# A minibinder interface on a DUF3168 protein

## The starting design and how it sits

The target is a DUF3168 domain-containing protein from Methanosarcinaceae, and the binder is a 65-residue minibinder. Nothing here has been assayed: all structures and effects on binding are computed.

Target sequence: MTSVHGALRNLLLQDSSVADLISDRIYPLRLPLDCQMPAISIHKISNPIDHVTGFATPRYQFSCWSGTYAQVQQLSDAVIECLNRYKGVADGNPIKQIAYLDSHDAIEDGSGIFHIPIDFKIIHMR

Starting binder sequence: DLSVSDYIREAIRLFYDVVDDLRAMFPGKSEATIRRWAYRILRQQLSDHKAYNAEIIKALRALAA

Co-folded model of the target and the binder:
Amino acid sequence: MTSVHGALRNLLLQDSSVADLISDRIYPLRLPLDCQMPAISIHKISNPIDHVTGFATPRYQFSCWSGTYAQVQQLSDAVIECLNRYKGVADGNPIKQIAYLDSHDAIEDGSGIFHIPIDFKIIHMR
Amino acid sequence: DLSVSDYIREAIRLFYDVVDDLRAMFPGKSEATIRRWAYRILRQQLSDHKAYNAEIIKALRALAA
């Protein structure tokens, strides 16, 4: 369990451009069966920790999903705008930086659902 | 879109933000030690990001010297 995961969820849900698209449809790891679109799934790719200081620099992936390419692009842009270069106290968690790394387009085999995974690096104190 | 200078400025600001936290957390440690730790943390943050890293690392290394 990481203390920052819930804070990231709440940052997205408090952003009107994101919330207008997904309502509250943010899930860990994967979407529920028959999930309404658009939606976001979040997972932690890695969590390097400086054991002397307790600072952590995890890498998180925010996957944007939609049945249309236009909507998944709109959602991914909103997520980047919301999170990139964020610094503050989110849900009681001090975050020194959220930095956008990379994203790319994909389409899921068999479903035709569009997918844009977006990677961020985060500095926070544990 | 940020310029090279903008990325360097952001990194320096972040470095001193981390230094300030470390000074509060470890008040008995020397300035040199605190700066070395801040540098290590920022190197870890930059490890997955390739844009302008060489210039940013050069600037941060100078601050930690």

The binder lays two helices across the target's strands and adjoining loops. On helix 1, Leu14 rests against target Lys96, Gln97 and Ile123, while Val18 and Leu22 meet target Phe55. On helix 2, Ile41 also reaches target Phe55, and Gln45 lies along target Lys121 and Ile123. The loop after helix 2 covers target Leu101.

Each candidate is made from, and compared with, the template, meaning the best design so far. Mutations are always in the binder.

## Charged contacts and the loop after helix 2

With glutamate in place of Asp21, predicted affinity is far lower than the template's. The aspartate lies against target Phe55 and forms a salt bridge with target Lys96, whereas the candidate has no reliable bound structure. Since the charge is unchanged, the extra methylene may be a poor fit here.

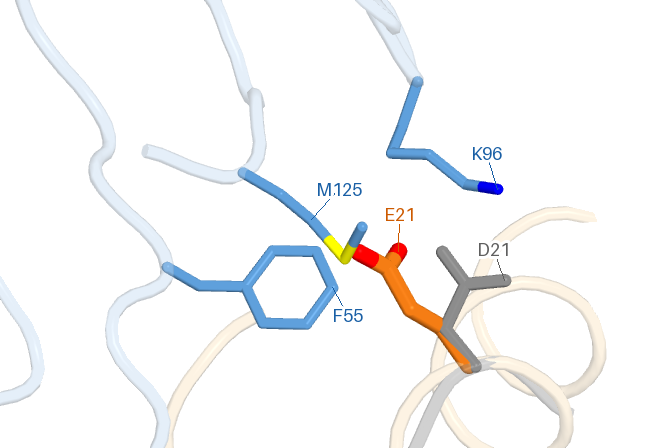
Glutamate (orange) in place of Asp21 (gray), overlaid on the template's pose, with target Phe55, Lys96 and Met125 in blue. In every panel, a dashed line is a polar contact in that particular model; the description keeps to bonds found in a majority of the models.

The candidate with arginine in place of His49 seems, as modelled, to bind more strongly than the template. Histidine rests on target Leu101, while arginine only grazes target Gln97, Ala99 and Leu101. The benefit may be indirect, as target Lys121 gains a hydrogen bond with binder Ser47 and a salt bridge with binder Asp48. Arg49 is carried forward.

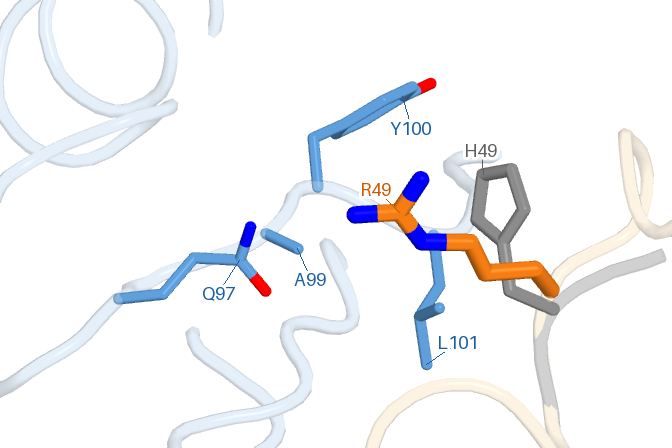
Arginine in place of His49, near target Gln97, Ala99 and Leu101.

If the binder takes on serine in place of Arg40, its engagement is predicted to be severely impaired. Arg40 pairs with target Asp50, and the candidate cannot be placed with confidence. Serine is short and neutral, so loss of that salt bridge is the likely cause.

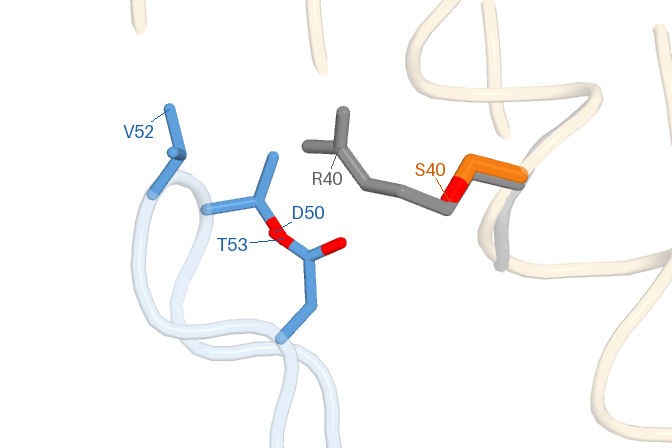
Serine in place of Arg40, overlaid on the template's pose, with target Asp50, Val52 and Thr53.

## Helix 2 and the contacts around the target's strands

With tyrosine in place of Gln45, the modelled grip tightens. Glutamine hydrogen-bonds to target Gln97 and to the backbone of target Lys121 and Ile123. Tyrosine still bonds to target Gln97, has a backbone hydrogen bond with target Lys121, and extends the packing to target Thr57, Gln97 and Ile122. Its ring plausibly covers more of the strands while retaining a polar group. Binder Glu10 also gains a hydrogen bond to target Gln97, and binder Gln44 bonds to target Thr57 and the backbone of target Pro48. Tyr45 joins the template.

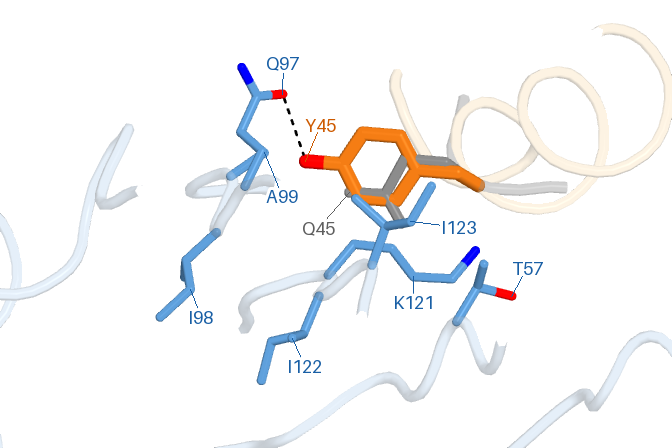
Tyrosine in place of Gln45, among target Thr57, Gln97, Lys121, Ile122 and Ile123.

Adding proline in place of Glu10, phenylalanine in place of Leu14, asparagine in place of Asp17 and alanine in place of Asp48 is expected to make binding much weaker. No dependable pose emerges. Proline tends to break helices, and the candidate lacks the acidic partners of target Lys87, Arg59 and Lys121, but no single mutation can be blamed.

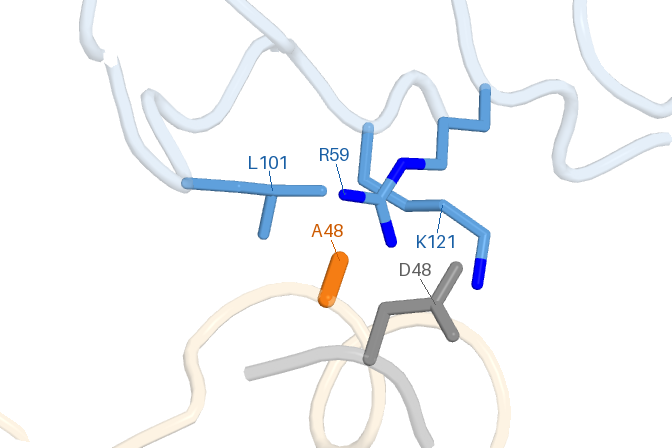
Alanine in place of Asp48, overlaid on the template's pose, with target Arg59, Leu101 and Lys121.

With leucine in place of Tyr45, computed affinity is far lower. Leucine still touches target Thr57, Lys121 and Ile123, but loses target Gln97 and Ile122, along with the hydrogen bonds at this position. Binder Gln44 also gives up its bonds to target Pro48 and Thr57. Hydrophobicity alone appears insufficient at position 45, where reach and a polar group probably both help.

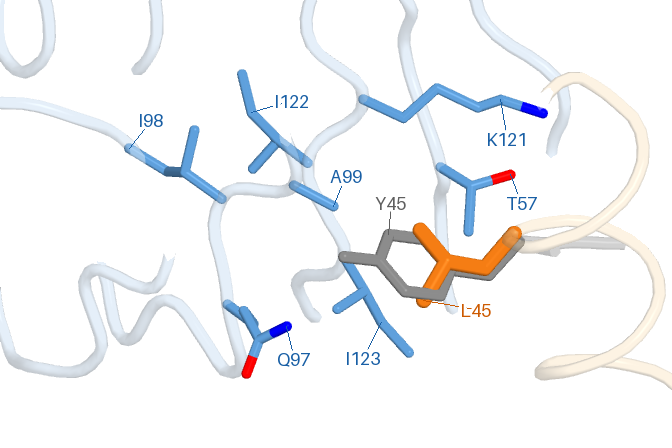
Leucine in place of Tyr45, among target Thr57, Gln97, Lys121, Ile122 and Ile123.

## The flanks of the interface

With arginine in place of Met25, the modelled candidate seems to bind about as strongly as the template. Either side chain lies against target Met125, and arginine adds a hydrogen bond to the backbone of target Thr53. Its aliphatic stem may stand in for methionine, but the new bond brings no clear gain, and Met25 stays.

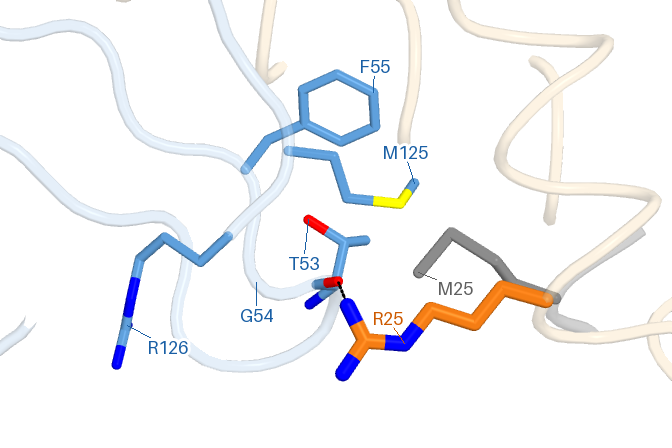
Arginine in place of Met25, near target Thr53, Phe55 and Met125.

If the binder takes on lysine in place of Leu2, asparagine in place of Leu14, glutamine in place of Asp21 and phenylalanine in place of Trp37, predicted engagement suffers badly. Where the candidate would sit is uncertain. Lysine could repel target Arg85, asparagine makes a hydrophobic contact polar, glutamine cannot form the salt bridge to target Lys96, and phenylalanine offers less surface to target Val52 and Thr53. These effects cannot be separated.

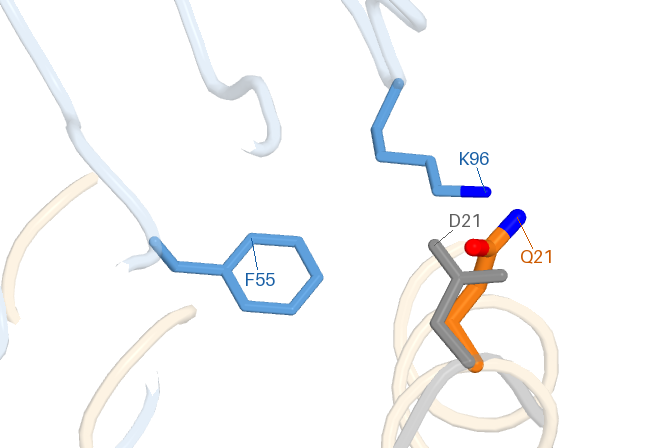
Glutamine in place of Asp21, overlaid on the template's pose, with target Phe55 and Lys96.

With glutamate in place of Gln44, the predicted grip neither tightens nor loosens appreciably. Packing against target Pro48 and the backbone hydrogen bond with target Lys121 persist. The hydrogen bonds to target Pro48 and Thr57 disappear, which suggests they contribute little. The template is unchanged.

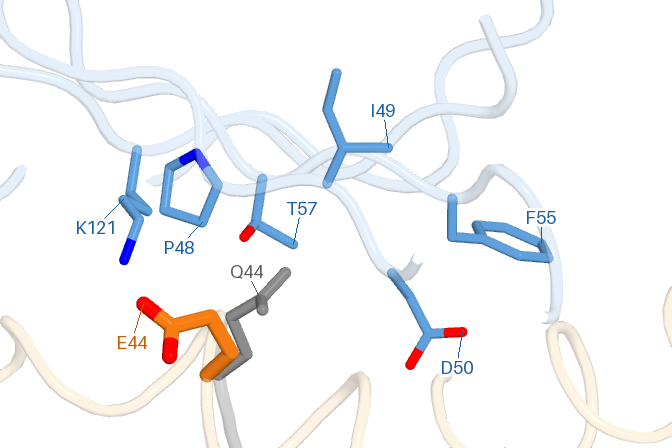
Glutamate in place of Gln44, near target Pro48, Thr57 and Lys121.

## The patch around target Phe55

Introducing phenylalanine in place of Ile41 is expected to make binding much weaker. Isoleucine sits among target Asp50, Thr53, Phe55 and Ile123, and the ring trades target Thr53 for Thr57. Binder Phe26 and Trp37 also lose touch with target Thr53, so the added bulk may push that loop away. New packing of binder Asp21 against target Lys96 evidently does not compensate.

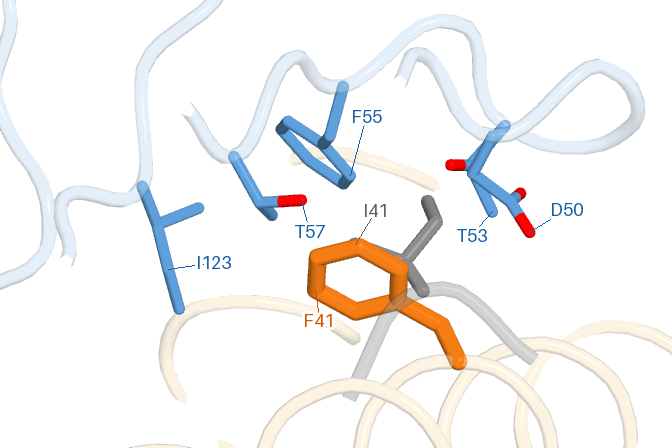
Phenylalanine in place of Ile41, among target Asp50, Thr53, Phe55, Thr57 and Ile123.

With valine in place of Leu22, predicted affinity is similar to the template's. Valine reaches the same target residues, Thr53 and Phe55, so a smaller hydrophobic side chain appears adequate despite some shifts in packing elsewhere. Leu22 is retained.

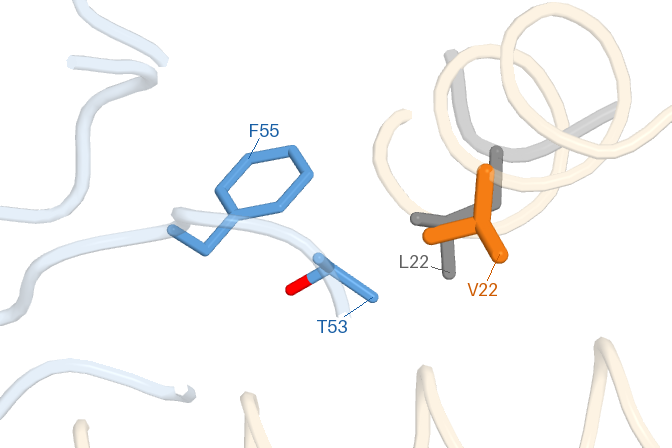
Valine in place of Leu22, beside target Thr53 and Phe55.

The candidate with alanine in place of Val18 seems, by prediction, to bind less strongly. Valine presses against target Phe55, which alanine hardly reaches. Binder Leu14 and Ile41 lose contact with target Ile123, and binder Arg13, though gaining a hydrogen bond to target Gln97, nears the like charge of target Lys87. An underfilled hydrophobic patch is a plausible explanation.

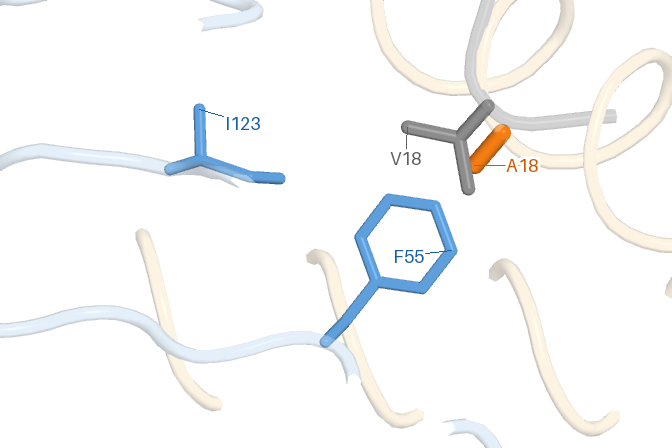
Alanine in place of Val18, beside target Phe55 and Ile123.

## Along both helices

If the binder takes on glutamine in place of Asp17, engagement is expected to be impaired. Aspartate forms a salt bridge with target Lys87, while neutral glutamine merely brushes target Lys87 and Lys96. Binder Tyr45 also loses its packing against target Gln97 and its backbone bond with target Lys121. Negative charge probably suits this lysine-bearing surface.

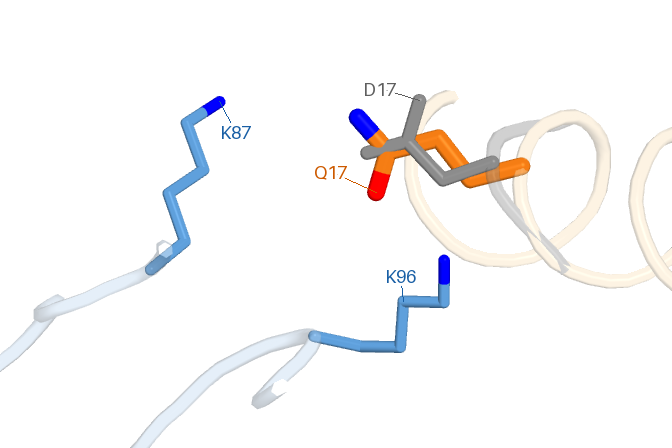
Glutamine in place of Asp17, near target Lys87 and Lys96.

With leucine in place of Ile41, the computed grip stays about the same. Leucine keeps target Asp50, Thr53 and Phe55 but misses target Ile123, and binder Val18 slips off target Phe55. Unlike phenylalanine, it matches isoleucine in volume, which may be why it is tolerated. Ile41 remains.

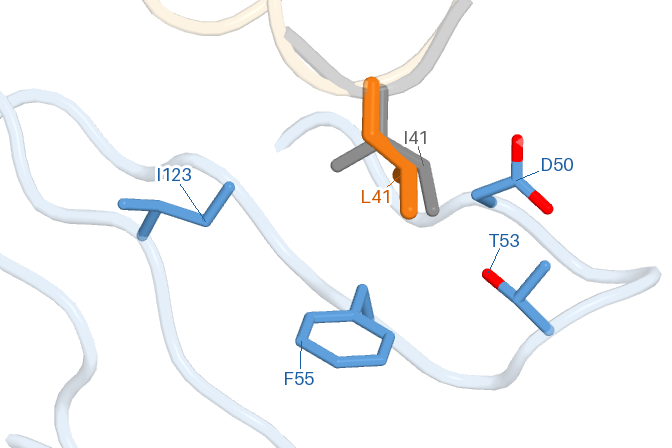
Leucine in place of Ile41, among target Asp50, Thr53, Phe55 and Ile123.

Adding glutamate in place of Phe26, lysine in place of Gln44, serine in place of Tyr45 and lysine in place of Arg49 is predicted to make binding much weaker. No trustworthy bound structure results. The rings that meet target Thr53 and the strands are gone. Losing Tyr45 is a reasonable suspect, given the leucine result there, but the other mutations may contribute.

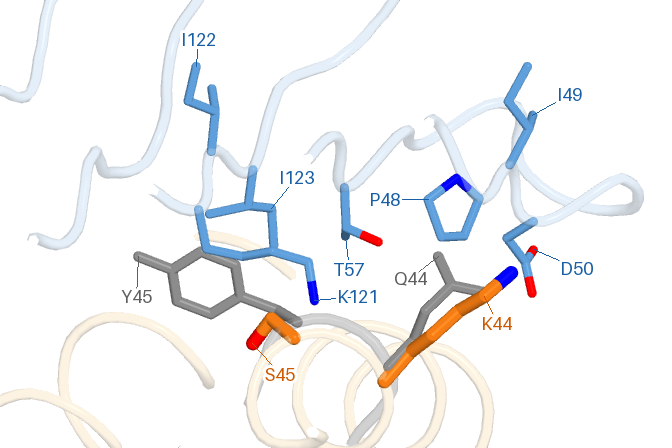
Serine in place of Tyr45 and lysine in place of Gln44, overlaid on the template's pose, with target Pro48, Thr57, Lys121 and Ile123.

With serine in place of Met25, leucine in place of Arg40, leucine in place of Ile41 and lysine in place of Tyr45, predicted affinity is far lower. The candidate's placement is unresolved. Leu41 is tolerated alone, so suspicion falls more on losing the salt bridge to target Asp50 and the tyrosine's packing, though neither is isolated here.

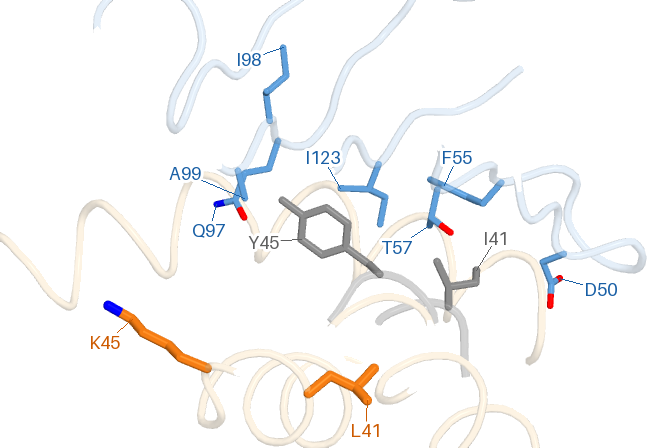
Lysine in place of Tyr45 and leucine in place of Ile41, overlaid on the template's pose, with target Asp50, Phe55, Gln97 and Ile123.

With methionine in place of Leu2, glutamate in place of Asp6, glutamate in place of Gln44 and tyrosine in place of Leu46, the modelled candidate seems to bind more strongly. Met2 rests on target Arg85 as leucine does, position 6 still has no lasting target contact, and Tyr46 only skims target Gln97. Glu44 makes the same contacts as when introduced alone, where its effect is neutral. Binder Glu10 loses its bond to target Gln97, and binder Ile41 its contact with target Ile123. The contacts do not explain the gain. All four mutations are kept.

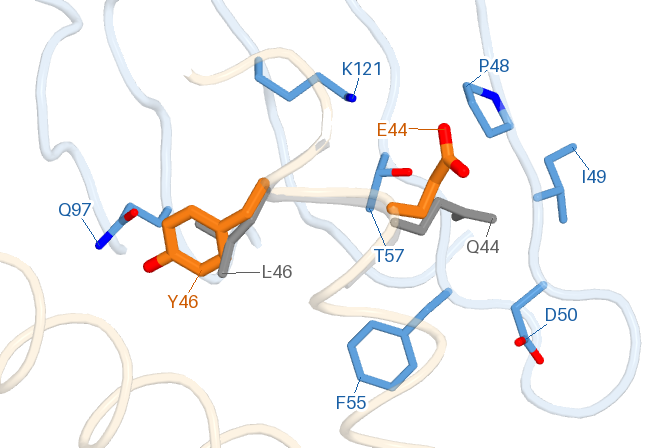
Glutamate in place of Gln44 and tyrosine in place of Leu46, near target Pro48, Thr57, Gln97 and Lys121.

## The whole interface

This last candidate is the best overall, carrying Met2, Glu6, Glu44, Tyr45, Tyr46 and Arg49. It is predicted to bind far better than the starting design, and its interface is modelled with confidence.

Final binder sequence: DMSVSEYIREAIRLFYDVVDDLRAMFPGKSEATIRRWAYRILREYYSDRKAYNAEIIKALRALAA

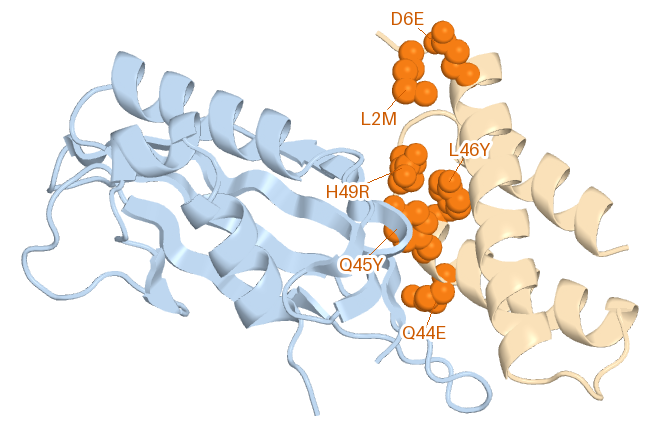
The final complex, with the target pale blue, the binder pale orange and side chains that differ from the start as orange spheres.

The predictions favor tyrosine at binder position 45, spread across target Lys121 to Ile123 and hydrogen-bonded to target Gln97. Around target Phe55 they favor medium-sized aliphatic side chains on the binder: valine at 18, leucine or valine at 22, and isoleucine or leucine at 41. They also favor complementary charges, with binder Asp17, Asp21 and Arg40 facing target Lys87, Lys96 and Asp50, respectively. Arginine is preferred to histidine at binder position 49, perhaps because it helps binder Asp48 pair with target Lys121. Binder positions 25 and 44 allow some variation.

The predictions argue against neutralizing the binder's salt bridges, lengthening Asp21, shrinking Val18, putting a bulky ring at 41, or trading Tyr45 for a plain aliphatic side chain.